# Substitutions in a nanobody designed against MYXO_02894

The target was the UPF0102 protein MYXO_02894, from Myxococcia: MTIEPQDRRRALGAAGEACAASHLESQGYRVLARNVRAGGVEIDLIVERAGLVVFVEVKTRSGRGFGLAHEAVDARKRARLVRGAAAWLASQSRPARRVRFDVISCERAAGGGFHLQHLEAAFDAGG

The starting nanobody, numbered sequentially along the chain: DVQLVESGGGLVQPGGSLRLSCAASESISSNAMLAWYRQGPGEQRELVAVIIKGVPPDYADSVKGRFTISRDNAKNMVYLLMSNLRPEDTAVYYCNRLIGSPWGQGTQVTVSS

The predicted pose of the binder on its target:
């Protein structure tokens, strides 16, 4: 069975997000939500640990050439993620003590897994 | 707790303008995320605008181009400048921090001819 390029890209994205979630769980985070829509924005992952709520953008690559582009989150994407975070937090019954925004880059490895880079506090959330 | 107090609401005609103010009871970090929300009759509270240092302000689609959020750190104030107001902007407006300040009483904005 041949998977079409778009279907493979969707499957790759889903696998990358699962890998990122597993990584975060291994670091002691609990996953609060995945692929949630808030404030008109889709948020890839929301995790928490000891009152810290982290909004995570997951970028997945197919293993073709890597670079530092995965570290860049342009100003427009940052603003959208902040809007999604604001909407999400307003709907929660328990307040967050701190908020952080992370980027996780997943690149497919030859062995069928992912090489993962986790950029904590990819941009300053204040507080 | 940092308390946030909204003011500046009122009755205004369609097409009019208002500036809402949000005063914090004590100093808030210049890096804090601050937002305006609104709640219309029988509706859930919805995000209107958000501001954080180092990131361009962002807005709900329904208010883009008409509303402007701003912050004066020296005065511990957050503002919402509303222009070209429409009847559907009628709501109680609230400001809040993303890190869990209590909700204030809000300030009523009524847009009616």
């Amino acid at each position: 069975m041949t998977i079409e390029p778009q279907d493979r890209r969707r499957a790759l994205g889903a696998a990358g997000e699962a890998c990122a979630a597993s990584h975060l769980e291994s670091q002691g985070y609990r996953v609060l939500a995945r692929n949630v829509r808030a404030g008109g924005v889709e948020i890839d992952l929301i995790v928490e640990r000891a009152g810290l709520v982290v909004f995570v953008e997951v970028k997945t690559r197919s293993g073709r050439g890597f670079g530092l582009a995965h570290e860049a989150v342009d100003a427009r994407k940052r603003a959208r993620l902040v809007r999604g975070a604001a909407a999400w937090l307003a709907s929660q019954s328990r307040p967050a003590r701190r908020v952080r925004f992370d980027v996780i880059s997943c690149e497919r490895a030859a062995g069928g897994g992912f090489h993962l880079q986790h950029l904590e506090a990819a941009f300053d959330a204040g507080g | 707790d940092v308390q946030l107090v909204e003011s500046g609401g009122g009755l205004v005609q369609p097409g009019g303008s208002l500036r809402l103010s949000c005063a914090a009871s004590e100093s808030i970090s210049s890096n804090a995320m601050l937002a305006w929300y609104r709640q219309g009759p029988g509706e859930q509270r919805e995000l209107v605008a958000v501001i954080i240092k180092g990131v361009p302000p962002d807005y709900a689609d329904s208010v883009k181009g008409r509303f402007t959020i701003s912050r004066d750190n020296a005065k511990n104030m957050v503002y919402l400048l509303m222009s070209n107001l429409r009847p559907e902007d009628t709501a109680v407006y609230y400001c809040n921090r993303l890190i869990g300040s209590p909700w204030g009483q809000g300030t009523q904005v009524t847009v009616s001819s």

All structures here are models, and every effect on binding is a prediction drawn from them rather than a measurement.

1. In silico, the affinity of S29T+D58K declined relative to the starting design. The nanobody's S29 had only grazed target G127, but D58, in CDR2, had lain against target A79 and formed a salt bridge with R83. The variant could not be placed reliably. A lysine facing that arginine would replace attraction with repulsion, a plausible cause, although the two substitutions were not separated.

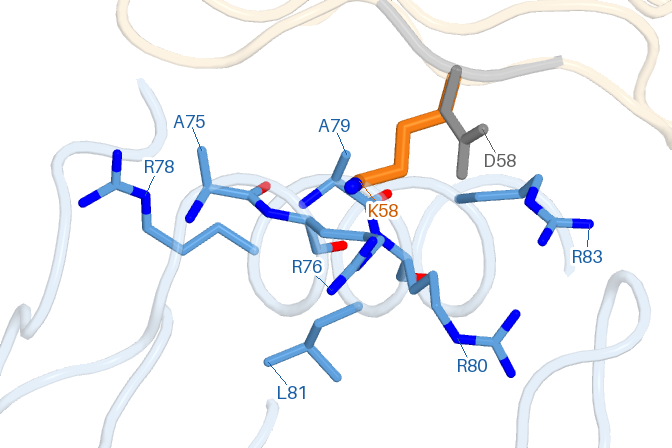
D58K near target A79, R80 and R83, with the variant overlaid on the earlier pose (old side chain gray, new one orange, target residues blue). In every panel, a dashed line is a polar contact in that particular model; the text follows the consensus of the predictions, so the two can differ.

2. With P56T+I99L, predicted binding weakened. P56 in CDR2 had rested on target A75, and I99 in CDR3 on target R97 and R98. Losing proline's rigidity or isoleucine's branching could have mattered, but the model gave no trustworthy pose to distinguish the two.

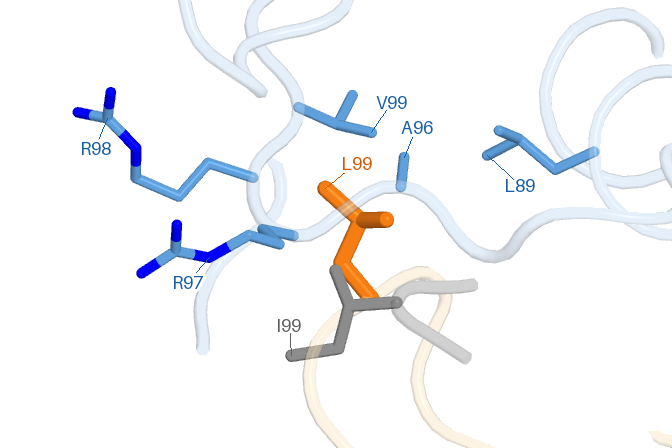
I99L beside target A96, R97, R98 and V99.

3. For I99S, the binding outlook was likely neutral. The small, polar serine gave up isoleucine's packing on target R97 and R98 and only brushed A96, R97, V99 and G127. A bulky side chain seemed dispensable here at this stage, and the starting sequence remained the working design.

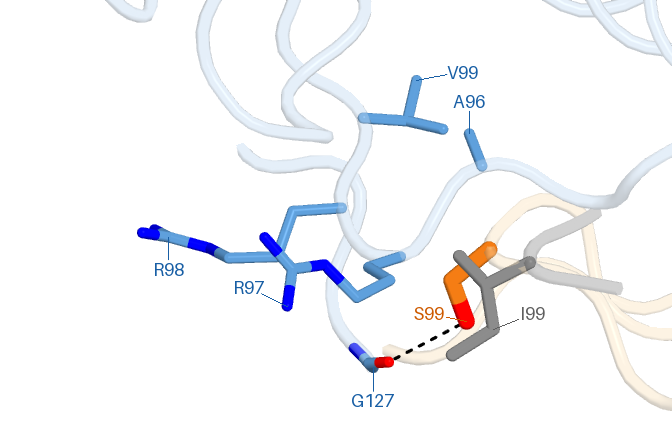
I99S with target A96, R97, R98, V99 and G127.

4. Following K53H, modelled binding was essentially unaltered. The CDR2 lysine had hardly reached target D124, and histidine found no lasting partner, so there was probably little to lose. Small contact changes elsewhere brought no net benefit, and the substitution was not kept.

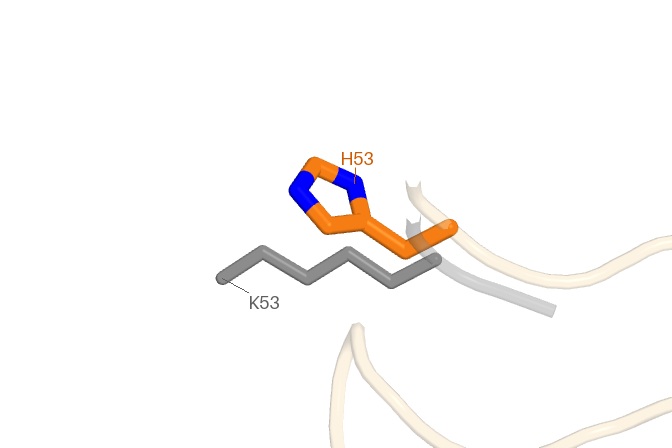
K53H, with no target residue close enough to be drawn.

5. When it came to M33I, predicted binding got better. The CDR1 methionine had touched target V99, F101 and A125; isoleucine kept A125 and took up V82 in place of the other two. Meanwhile the nanobody's L98 reached target V99. A shorter, stiffer side chain may have fitted this nonpolar patch more economically. M33I entered the working design.

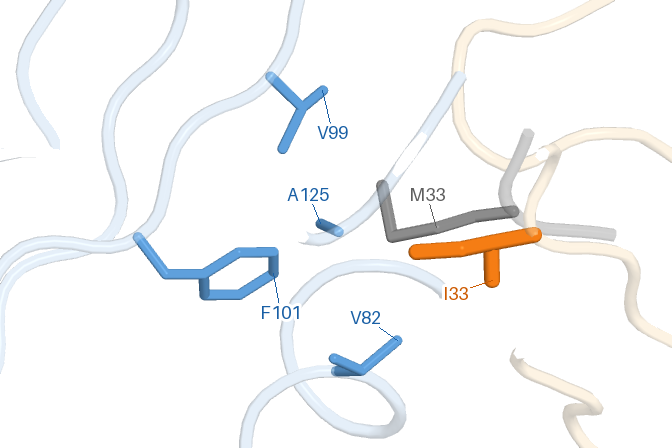
M33I among target V82, V99, F101 and A125.

6. One would expect P56I+I99L to bind far more weakly than the working design. P56 had been skimming target A75 and A79, and I99 had lain against target G127; the variant had no dependable pose. As in step 2, replacing the proline came together with I99L, so neither could be blamed alone.

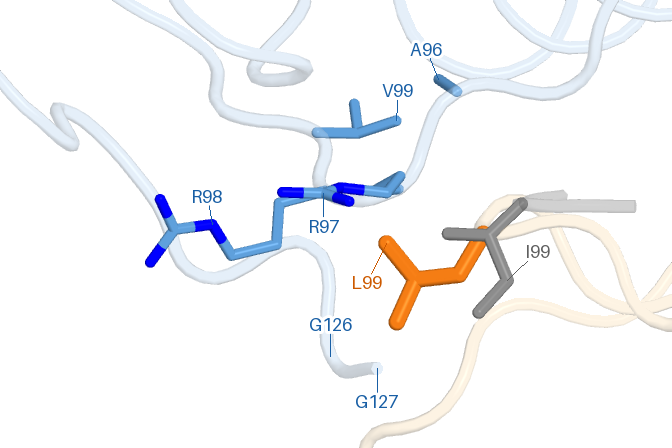
I99L near target A96, R97, R98, V99, G126 and G127.

7. The computed affinity of I33V+I99T was on par with the working design. Valine preserved isoleucine's contacts with target V82 and A125, while threonine leaned on target R98 instead of G127. Both retained branching at the beta carbon, which may have eased the exchange, though opposing effects could also have cancelled. Neither was kept.

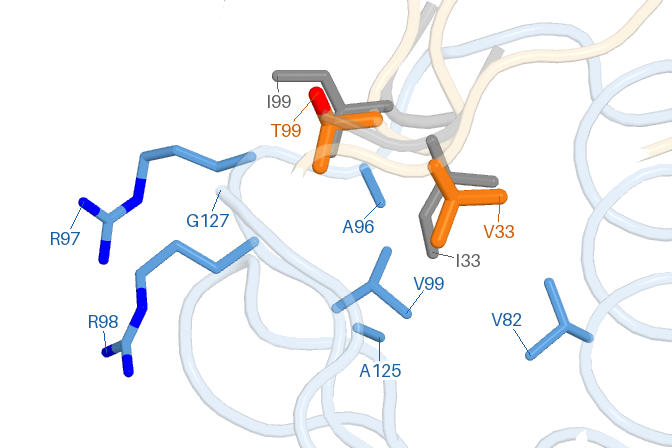
I33V+I99T with target V82, A96, R97, R98, V99, A125 and G127.

8. With I33T, predicted binding improved. Threonine still packed on target V82, but where isoleucine had simply rested against A125, it hydrogen-bonded to that residue's backbone through both its own backbone and its side chain. A hydroxyl suits the exposed peptide groups of a loop, which probably explained the gain. T33 was carried forward.

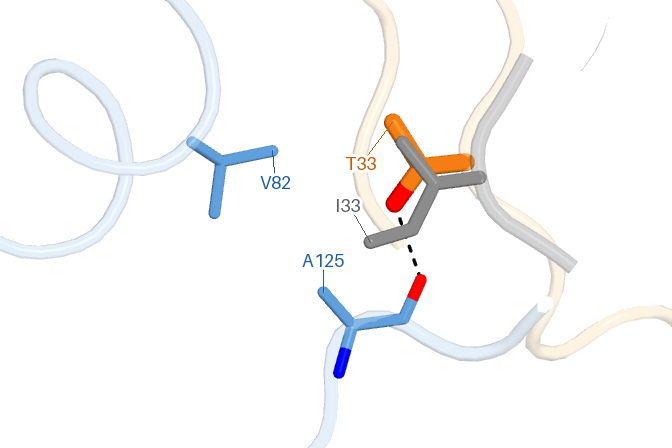
I33T between target V82 and A125.

9. The binding outlook for I52G was likely positive. The CDR2 isoleucine had packed on target A79 and V82, whereas glycine made no steady contact. Its neighbours rearranged, with V55 moving from target A75 to R78 and A79, and P56 settling on A75. Removing bulk, or freeing the backbone, may have let the loop sit better. G52 joined the working design.

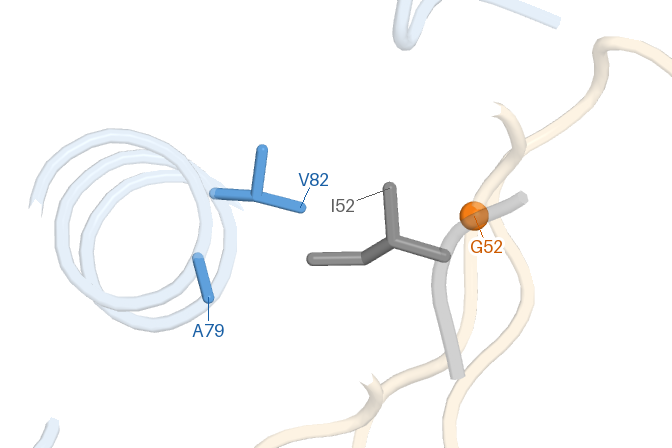
I52G opposite target A79 and V82.

10. Following T33I+L98V, modelled binding was enhanced. Isoleucine surrendered threonine's hydrogen bond but spread across target F101, A125, G126 and G127, and the nanobody's N31 gained a backbone hydrogen bond to G127. In CDR3, leucine had covered target A85, A86, L89, V99 and F101; valine touched only A86. The smaller residue may have made room for I33 and the target's tail, but the credit belonged to the pair. Both were kept.

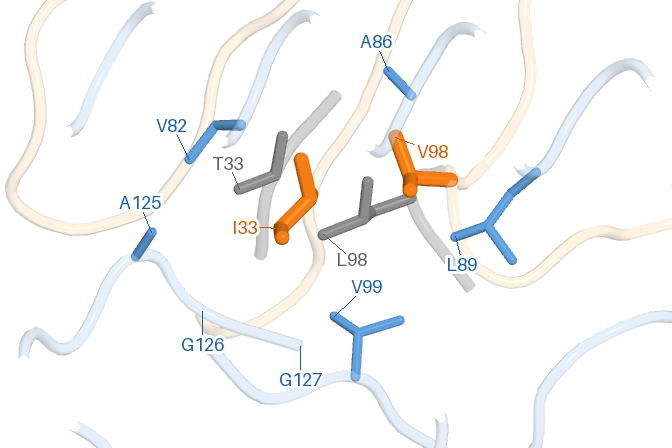
T33I+L98V with target V82, A86, L89, V99, A125, G126 and G127.

11. As for G54D, predicted binding stayed where it was. The CDR2 glycine had just brushed target D124. Aspartate made a backbone hydrogen bond with it but also brought two negative charges together, and these effects may have offset each other. G54 stayed.

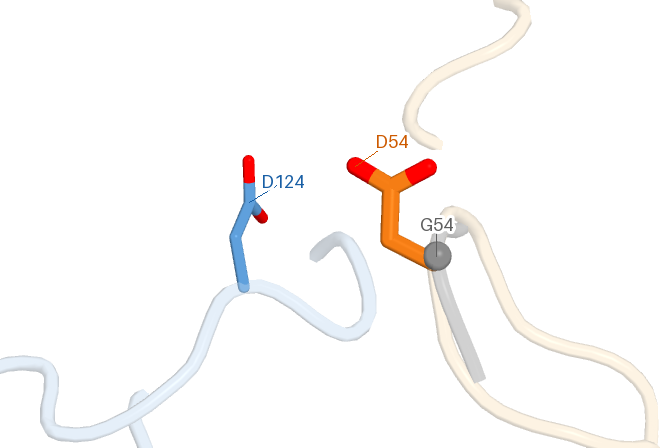
G54D next to target D124.

12. V98W would be expected to bind more weakly than the working design. Where valine had met only target A86, tryptophan also reached V82, A85, L89, V99, F101 and A125. However, the nanobody's I33 lost target F101, and N31 lost its hold on G126 and G127. The large ring apparently gained its surface at the expense of CDR1.

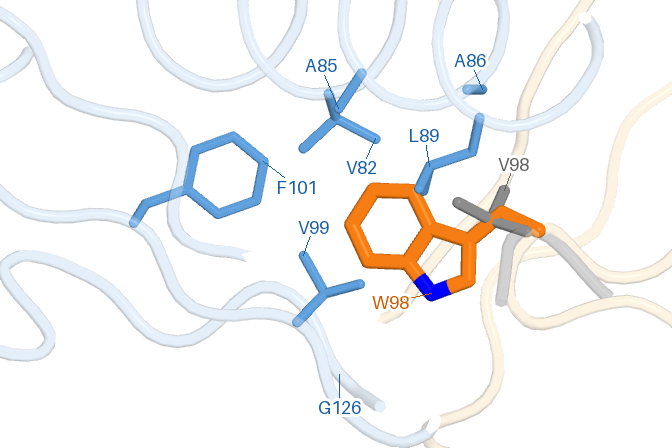
V98W among target V82, A85, A86, L89, V99, F101 and G126.

13. In silico, the affinity of I99A fell far below that of the working design. Alanine kept the backbone hydrogen bond to target A96 but lost isoleucine's packing on A96 and R98. Farther away, the nanobody's I33 let go of target G127, and K53 lost contacts with D124 and A125. Serine had been tolerated in step 3, so the reliance on I99 probably arose as the interface rearranged.

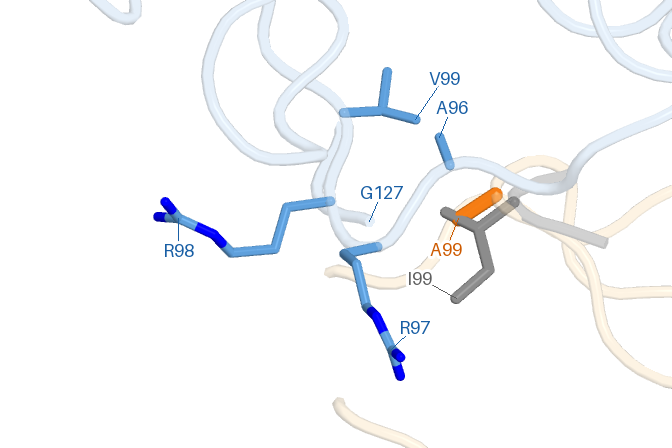
I99A beside target A96, R97, R98, V99 and G127.

14. With V98F, predicted binding weakened. Phenylalanine extended beyond valine's contact with target A86 to V82, A85, L89, V99 and F101, while the nanobody's I33 came away from target G126 and G127. As with tryptophan, filling this hydrophobic patch seemed to compete with holding the tail.

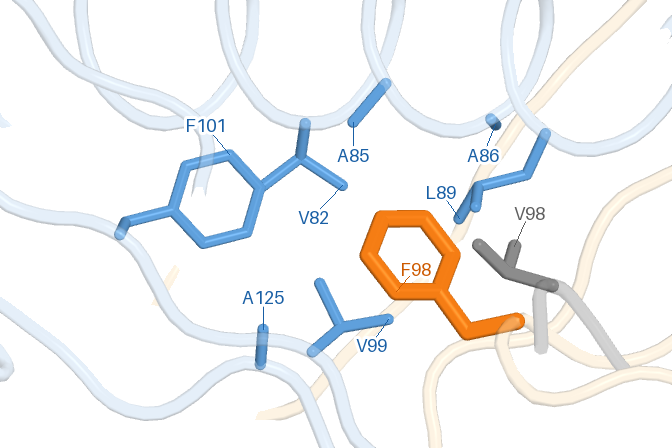
V98F among target V82, A85, A86, L89, V99, F101 and A125.

15. For I33V, the predicted binding outlook was strongly negative. One carbon shorter, valine touched only target V82, abandoning F101, A125, G126 and G127, and N31 lost the tail as well. In step 7 the same substitution had accompanied I99T without apparent cost, but the design then still had I52 and L98. With those trimmed, isoleucine's reach seemed to matter much more.

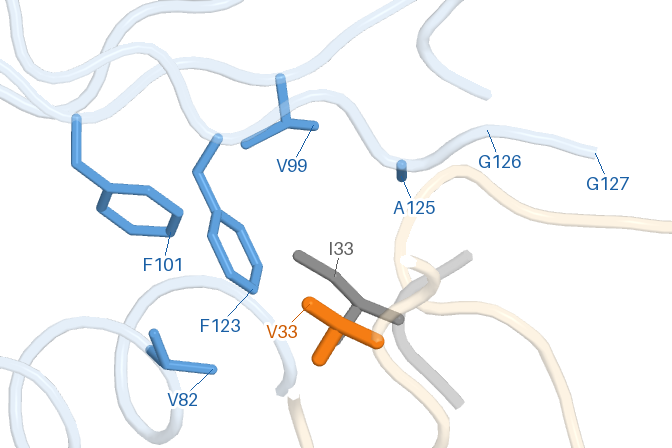
I33V with target V82, V99, F101, F123, A125, G126 and G127.

16. Following Y59E, modelled binding was reduced. Tyrosine and glutamate alike only grazed target R83, so the added charge in CDR2 earned no salt bridge. The nanobody's N31 and I33 lost contacts with the target's tail, but the local contacts did not explain why.

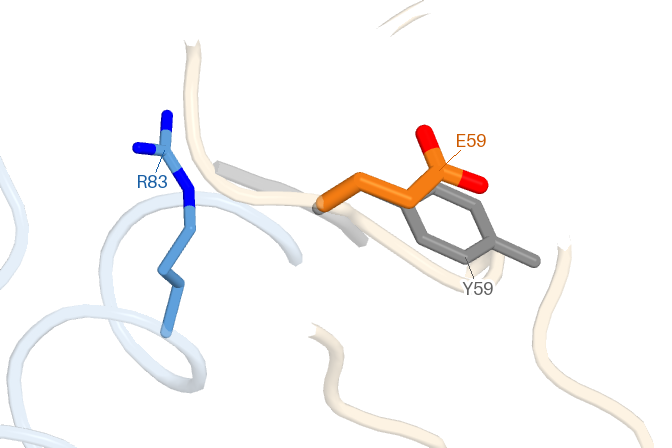
Y59E near target R83.

17. When it came to D58V, predicted binding got much worse. Aspartate had packed on target A79 and R83 and paired with the arginine's charge; valine could make no such pair, and the variant had no reliable pose. This substitution on its own supported the suspicion from step 1 that the salt bridge was an anchor.

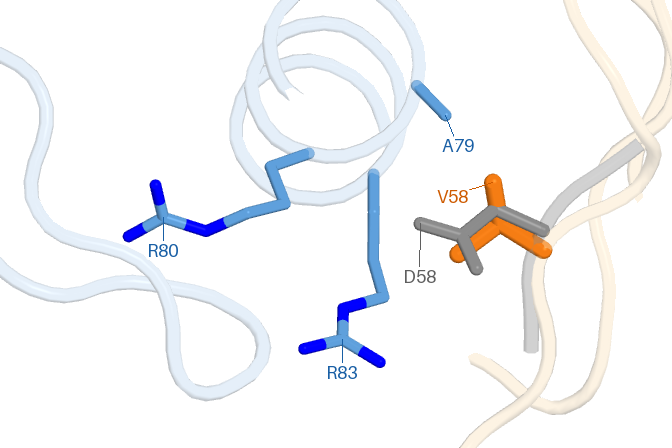
D58V facing target A79, R80 and R83.

The best design overall came from step 10 and differed from the start by M33I+I52G+L98V. It had a confidently modelled interface and was predicted to bind far better than the starting nanobody.

Its sequence was: DVQLVESGGGLVQPGGSLRLSCAASESISSNAILAWYRQGPGEQRELVAVIGKGVPPDYADSVKGRFTISRDNAKNMVYLLMSNLRPEDTAVYYCNRVIGSPWGQGTQVTVSS

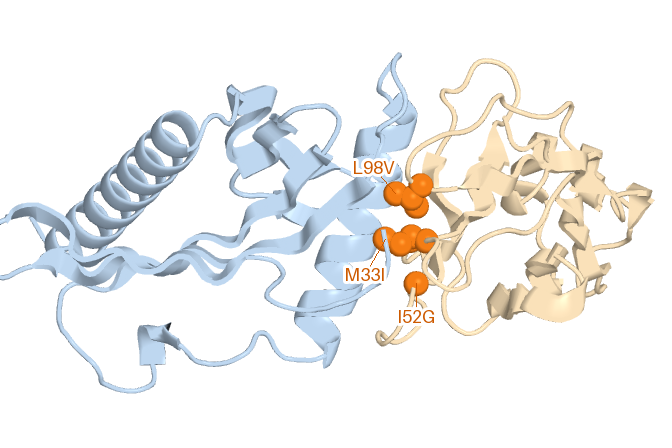
The final complex, with the target pale blue, the nanobody pale orange and the side chains that differ from the start as orange spheres.

The predictions favored a binder that held the target's helix, its A96–R98 segment and its C-terminal tail together. On the helix, target R83 called for an acidic partner, supplied by D58. The nanobody's Y37, L47, V50 and W103 covered the largely nonpolar face from V82 to A90, although none was varied. Against target A96 and R98, the models favored the branched, hydrophobic I99.

At the tail, the preferred arrangement had I33 reaching target F101 and A125–G127, N31 hydrogen-bonding to the backbone of G127, and K53 pairing with D124. It went with small residues nearby: glycine at nanobody position 52 and valine at 98, the latter adopted only together with I33.

The predictions argued against removing the charge at 58, placing an aromatic ring at 98, introducing glutamate at 59, or shortening I33 or I99 once this arrangement had formed. Replacing P56 together with I99L was also disfavored. Extra packing at one position was not favored when it came with a looser hold on the tail.